User: The target is a cupin domain-containing protein from Pseudomonadota.

Target sequence: MSKFKLFLLMTIASLMPLKGIAETSANPSRIPAIKLITTPDNHSAYQKGTIPVLDKIPSQNFWINNSVEEWEKNTHPAPRKQYVITLKGKLKFKVSDGSTFILSPGTVLLAEDTNGEGHSWELIDGDEWVRVYIPMTDSNDYFVADK

Starting minibinder: SRDEEREEFAIELVQIAADNMDDADRFEERLRRLAARNDGFLDEEEVERIIKARREGGPFAAILLLFAAFRVRPQ

The two are predicted to dock like this:
Amino acid sequence: MSKFKLFLLMTIASLMPLKGIAETSANPSRIPAIKLITTPDNHSAYQKGTIPVLDKIPSQNFWINNSVEEWEKNTHPAPRKQYVITLKGKLKFKVSDGSTFILSPGTVLLAEDTNGEGHSWELIDGDEWVRVYIPMTDSNDYFVADK
Amino acid sequence: SRDEEREEFAIELVQIAADNMDDADRFEERLRRLAARNDGFLDEEEVERIIKARREGGPFAAILLLFAAFRVRPQ
Repeated sequence: MSKFKLFLLMTIASLMPLKGIAETSANPSRIPAIKLITTPDNHSAYQKGTIPVLDKIPSQNFWINNSVEEWEKNTHPAPRKQYVITLKGKLKFKVSDGSTFILSPGTVLLAEDTNGEGHSWELIDGDEWVRVYIPMTDSNDYFVADK
Repeated sequence: SRDEEREEFAIELVQIAADNMDDADRFEERLRRLAARNDGFLDEEEVERIIKARREGGPFAAILLLFAAFRVRPQ
């Protein structure tokens, strides 16, 4: 196992962005991410950033969901801190000040606005939102905000 | 379209991870079979990386690496 073909594999497995950038960097690829937060006034906001490709986040549980419950149809806080990985669909999210962002495959949502007003979303492309929920079990969410 | 095929492939891989949360050997068998059937979505090195991530970090690590390998870009 000292034959570390593995890190060679990890560096080679990075996917090409649309601009076709050369993948000669030794650093792991980072995943685009958006974090929903509760602000001190019990409103919601968001930050754009990234998370690393993490082979060491402890697994707990996760599930796939393609349905919408009644509480999800209106503005709501996240039910728990969780990663949301979109497999299918394109969504427009809205936060308390009326600003919006697009969520689609390739961007991980960190849903951490667990109290206050929360957020809303609508499906803007496709016929369903297929997503994976992964509850956070670590105080470190690995998110690095864009400048 | 190719984007729709990629989405379906990613969903099936996550379902394989969910169905085999307690069985890394079954996960590997199912992943290799799916990858062989759907040539062009994951290369051999990506498959080996995902299998290693499953064995060392569990099914969540495998899902993150799968998602990173399968990033979908707006057209």

Model: Every structure and change in binding here is a prediction, not a measurement.

User: Does the binder replacement set Lys52→Gln/Gly57→Tyr/Ala68→Leu improve recognition of the target?

Model: Yes, predicted recognition improves, and this becomes the working design. Gly57 only grazes the target, whereas Tyr57 rests against its loop residues Leu54 and Asp55. On binder helix 4, Leu68 keeps alanine's contact with target Ile31 and adds Pro28 and Val53. Position 52 has no steady contact either way. Fuller nonpolar coverage plausibly helps, but the pose shifts and no single replacement can take the credit.

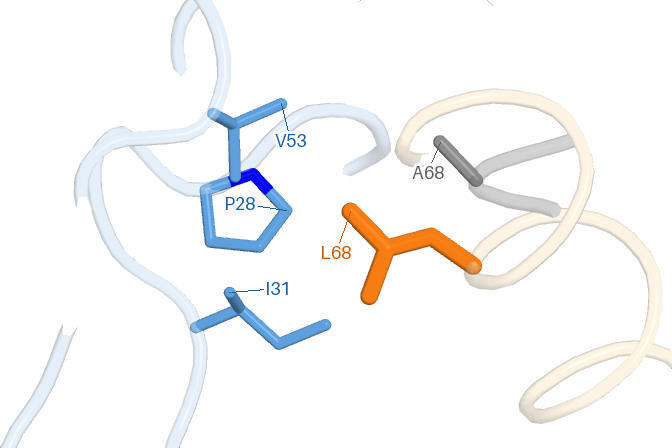
Ala68→Leu, old side chain gray and new orange, with target Pro28, Ile31 and Val53 in blue. Each close-up shows one of several predicted models, with close polar atoms joined by dashes; the discussion ignores those that don't recur across predictions.

User: Does Glu7→Gln/Ala18→Val/Arg49→Met make it a better binder?

Model: No, a far worse one in the prediction, with no reliable placement on the target. Beforehand, Glu7 forms a salt bridge with target Lys88, Ala18 meets target Phe62, and Arg49 brushes target Asn27. Any of the three replacements could be responsible.

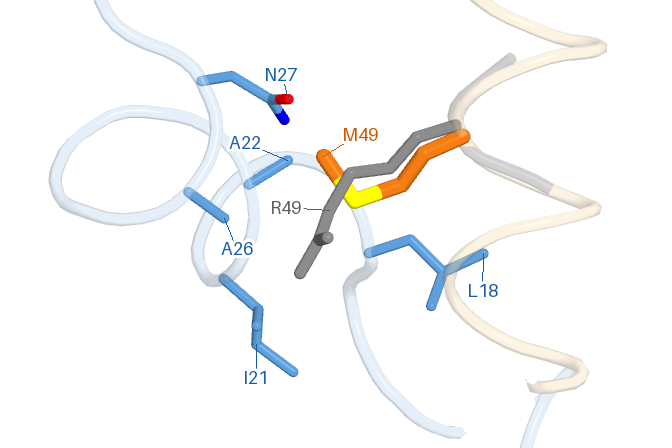
Arg49→Met overlaid on the earlier pose, near target Ala26 and Asn27.

User: In which direction does Phe67→Val push binding?

Model: Sharply downward, as modelled, leaving no dependable pose. Phe67 lies against target Ile31, Ile85, Pro105 and Gly106, so this version of the binder may need the large ring to fill that patch.

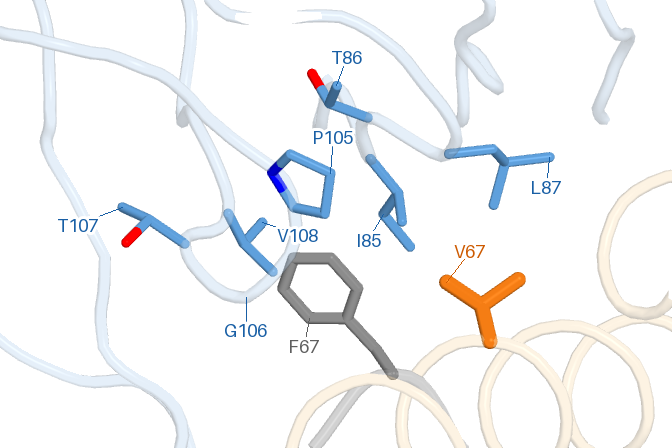
Phe67→Val among target Ile85, Leu87, Pro105 and Gly106.

User: Should Glu56→Tyr count as a gain-of-binding variant?

Model: No, it is expected to lose binding heavily. Both side chains merely skim target Lys56, but the pose moves and binder Leu68 leaves target Pro28. The local contacts do not explain so large a loss.

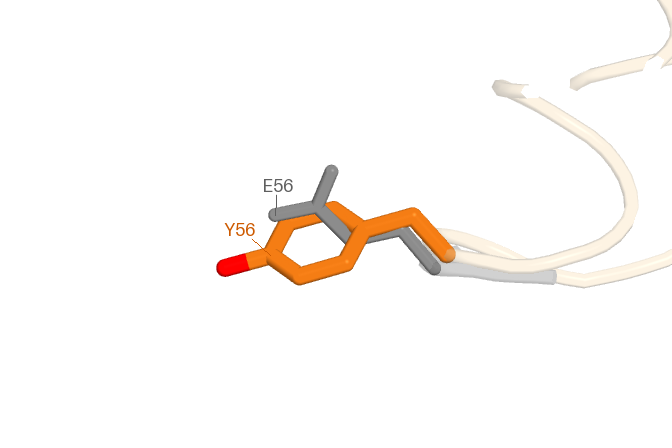
Glu56→Tyr, with no target residue close enough to draw.

User: Does Ala17→Leu confer improved recognition?

Model: Yes, computed recognition improves, and Leu17 joins the working design. On helix 1, both residues touch target Phe62, but leucine probably covers the ring more fully. Elsewhere, binder Pro59 gains contact with that ring, while binder Phe60 gains contact with target Ile85 and a backbone hydrogen bond to target Ser59.

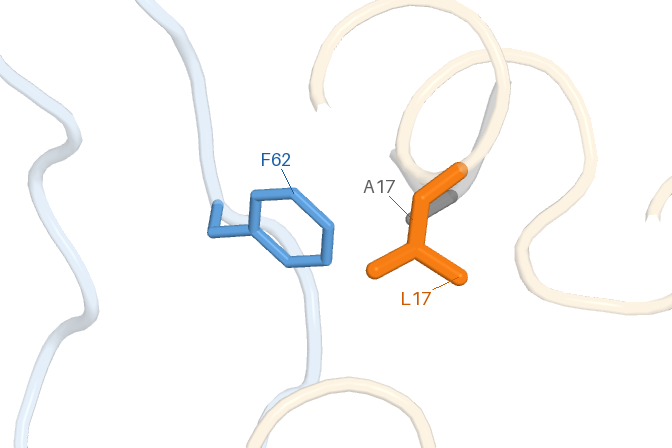
Ala17→Leu beside target Phe62.

User: Is the binder better with Glu7→Asp/Ala18→Leu/Arg71→Asn?

Model: No, it is predicted to be far worse, and its placement becomes uncertain. In the working design, Glu7 touches target Lys88, Ala18 touches target Phe62, and Arg71 has no steady partner. Crowding at position 18 is possible, though this round cannot isolate it.

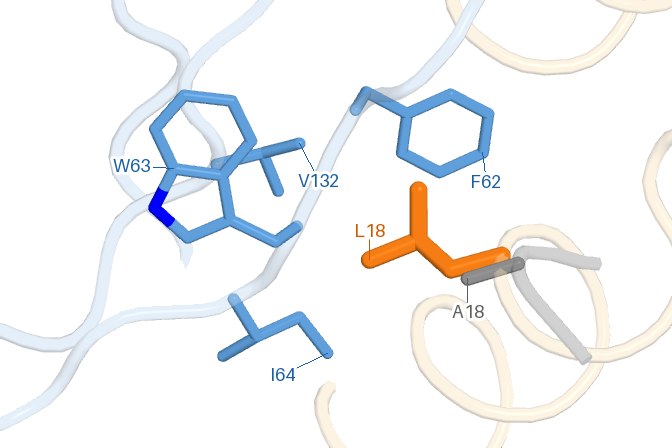
Ala18→Leu overlaid on the earlier pose, with target Phe62, Trp63, Ile64 and Val132.

User: Which way does Arg49→Tyr move binding?

Model: Far downward in the prediction. Arg49, on helix 3, hydrogen-bonds to target Asn27, while tyrosine only grazes target Leu54. The pose shifts, and despite some new contacts elsewhere, binder Phe60 loses target Ile85 and its bond to target Ser59. Arginine's long polar side chain may help seat the binder.

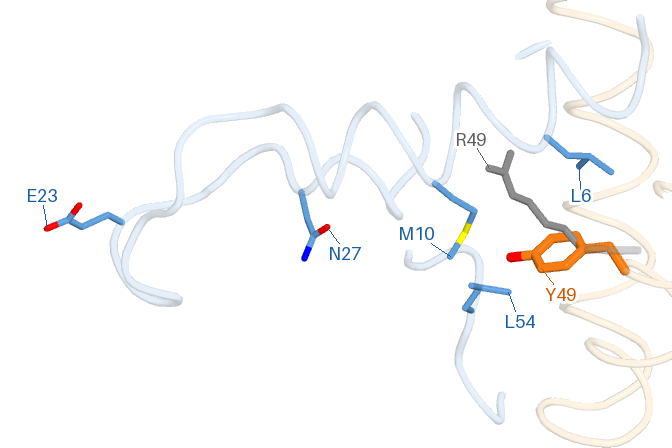
Arg49→Tyr near target Glu23, Asn27 and Leu54.

User: Is Glu7→Gln/Gln75→Glu a gain-of-binding variant?

Model: Yes, it gains predicted binding, and both replacements are kept. Gln7 lies against target Lys88 as glutamate does, and position 75 has no lasting contact in either form. The pose shifts, but the contacts reveal neither the cause of the gain nor which replacement supplies it.

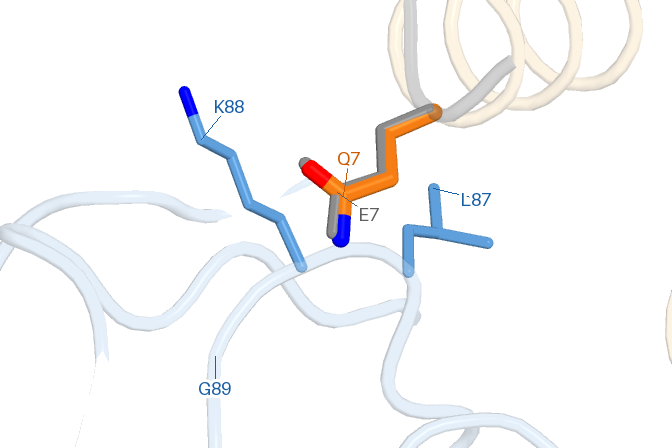
Glu7→Gln beside target Leu87, Lys88 and Gly89.

User: Does Ala18→Leu/Phe41→Leu improve recognition?

Model: No, modelled recognition worsens greatly, and no trustworthy pose emerges. Binder Phe41 sits in a loop without steady target contact, while Ala18 faces target Phe62. Suspicion falls on position 18, although replacing Phe41 could disturb the binder's own fold.

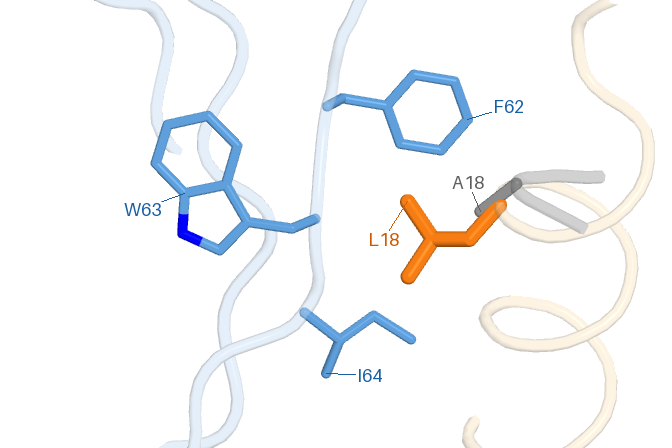
Ala18→Leu overlaid on the earlier pose, with target Phe62, Trp63 and Ile64.

User: Does Phe67→Val make the present working design a better binder?

Model: Yes, it is predicted to, and Val67 is carried forward. Here Phe67 contacts target Ile31, Ile85, Thr86 and Leu87, a different set from round three. Valine lightly touches target Ile85, Leu87, Pro105 and Gly106, and binder Ala61 gains contact with target Leu54. The intervening replacements may have made the ring dispensable, letting a smaller residue ease the fit of helix 4. The same replacement can have opposite effects in different backgrounds.

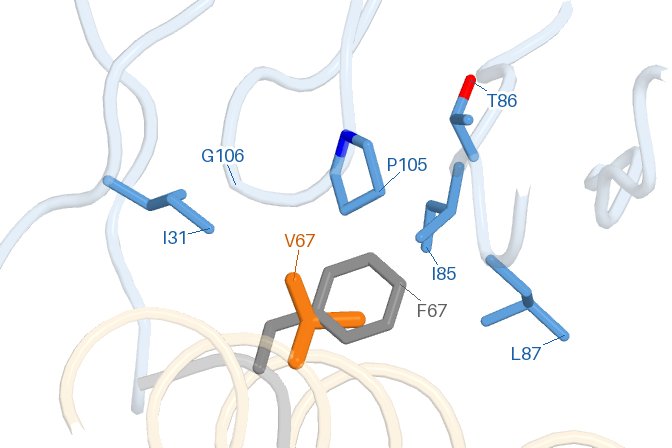
Phe67→Val among target Ile31, Ile85, Leu87 and Pro105.

User: In which direction does Ala61→Lys push binding?

Model: Steeply downward, as computed. Lysine keeps alanine's contact with target Leu54 and adds hydrogen bonds to the target backbone at Val53 and Asp55. However, the pose moves, and binder Met21, Tyr57 and Phe60 lose target Gln60, Asp55 and Ile51, respectively. Accommodating the long chain apparently costs more than its bonds return.

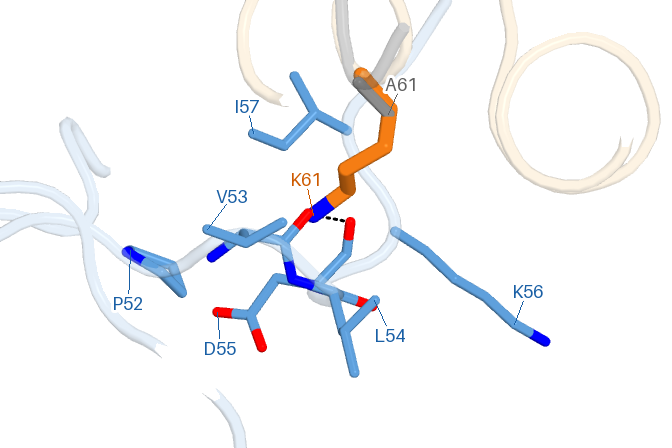
Ala61→Lys, with the old binder overlaid on the new pose, along target Pro52 through Ile57.

User: Should Leu65→Val be considered a gain-of-binding variant?

Model: No, predicted binding is about neutral, so Leu65 stays. Leucine sits against target Val53 and Leu54, which the shorter valine scarcely reaches. Close contact here seems to add little.

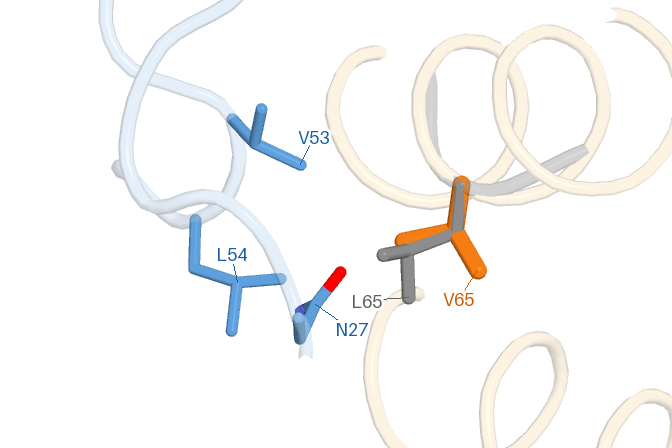
Leu65→Val near target Asn27, Val53 and Leu54.

User: Does Ala18→Leu alone improve recognition?

Model: No, predicted recognition is far worse, with no convincing bound arrangement. This isolates a replacement shared by two earlier losses. Alanine's methyl group meets target Phe62, probably in a space too tight for leucine, although neighboring binder position 17 benefits from that same side chain.

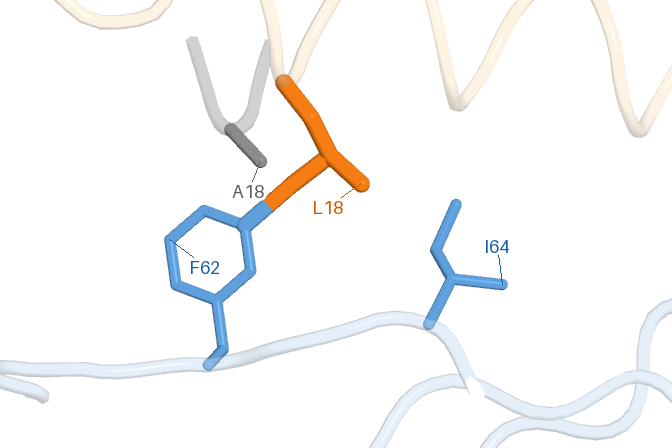
Ala18→Leu beside target Phe62 and Ile64.

User: Does Ala61→Ser make a better binder?

Model: No, a much worse one, as modelled. Serine trades alanine's contact with target Leu54 for a hydrogen bond to the backbone of target Asp55, and binder Arg71 loses target Gly106. As with lysine, a new polar bond seems a poor substitute for a small nonpolar fit.

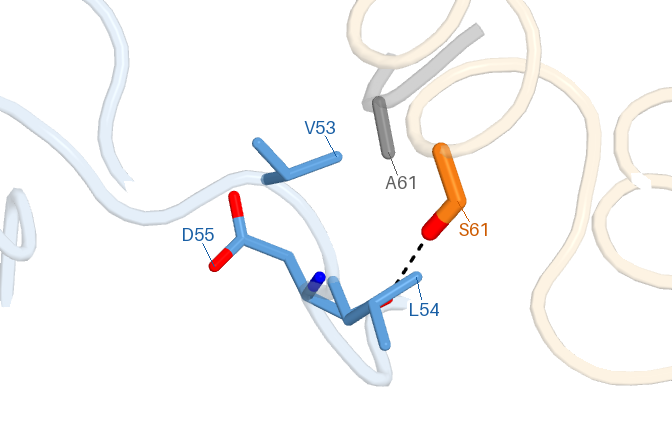
Ala61→Ser beside target Val53, Leu54 and Asp55.

User: Where does Ala53→Val/Glu56→Arg/Leu65→Trp send binding?

Model: Downward, by prediction. Val53 on the binder meets target Leu54 more fully than alanine, position 56 still just brushes target Lys56, and Trp65 retains leucine's contacts with target Val53 and Leu54. Binder Phe60, however, loses target Ile51 and its bond to target Ser59. The added bulk may unsettle it, but the three effects cannot be separated.

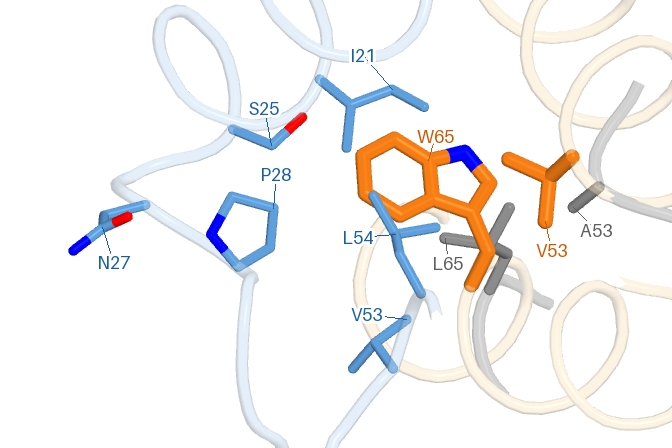
Leu65→Trp and Ala53→Val near target Asn27, Pro28, Val53 and Leu54.

User: Does Leu17→Lys/Phe60→Ile/Leu65→Ile qualify as a gain-of-binding variant?

Model: No, it loses much of its computed binding and cannot be placed reliably. Binder Phe60 otherwise nestles among target Ile51, Ile57, Ser59, Tyr83, Ile85 and Ile134, Leu17 covers target Phe62, and Leu65 meets target Val53 and Leu54. Removing the ring and putting a charge beside Phe62 are both plausible causes, neither tested alone.

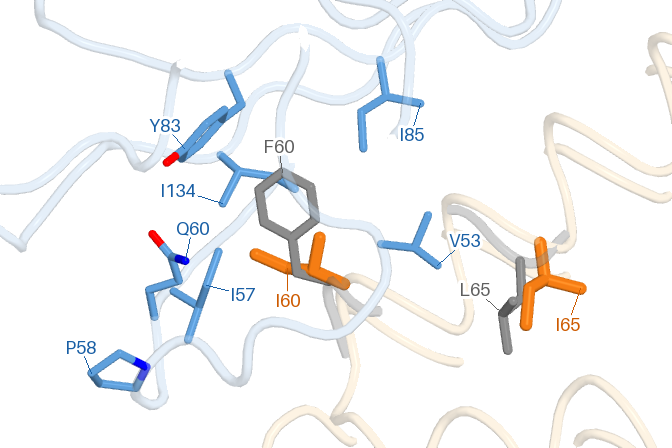
Phe60→Ile and Leu65→Ile with target Val53, Ile57, Tyr83, Ile85 and Ile134.

User: Does Gln15→Arg confer improved recognition?

Model: No, predicted recognition is essentially unaffected, and Gln15 stays. Either side chain only skims target Ile64, suggesting that this helix 1 position is peripheral.

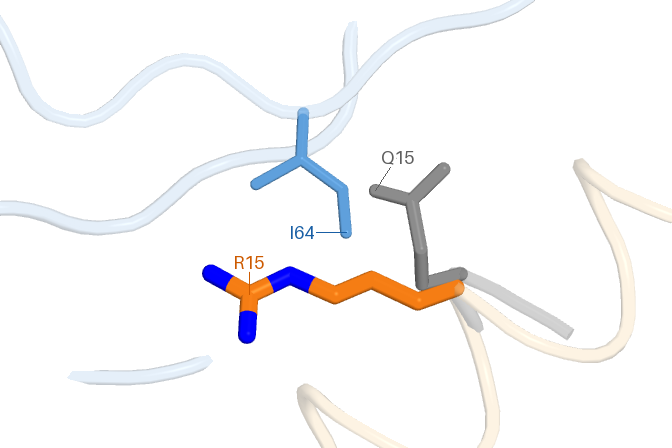
Gln15→Arg near target Ile64.

User: Which design is best overall?

Model: The working design from round ten, predicted to bind far better than the start and with a confidently modelled interface. It carries Glu7→Gln/Ala17→Leu/Lys52→Gln/Gly57→Tyr/Phe67→Val/Ala68→Leu/Gln75→Glu.

Final sequence: SRDEERQEFAIELVQILADNMDDADRFEERLRRLAARNDGFLDEEEVERIIQARREYGPFAAILLLVLAFRVRPE

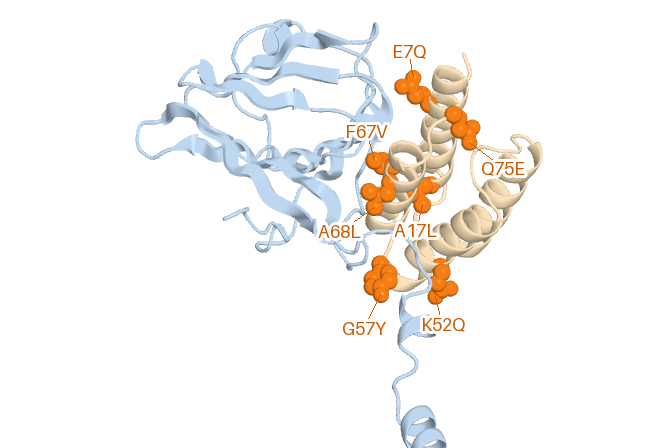
The final complex, target pale blue and binder pale orange, with side chains that differ from the start as orange spheres.

User: What does this target want from a binder?

Model: The predictions favor a mostly nonpolar face built from helices 1 and 4. On helix 1, Ile11 and Val14 cover the target's strands around Leu87, while target Phe62 is best met by leucine at binder position 17 and a small alanine at 18. On helix 4, aromatic Phe60 fills the hydrophobic patch around target Tyr83 and Ile85 and makes a backbone hydrogen bond to target Ser59. Binder Tyr57, Ala61, Leu64 and Leu68 line the target loop from Val53 to Asp55.

On the binder, position 15 tolerates arginine and 65 tolerates valine, while valine at 67 helps only in the later background. The predictions favor keeping Arg49 and avoiding leucine at 18, tyrosine at 56, and lysine or serine at 61, even where those polar side chains add hydrogen bonds.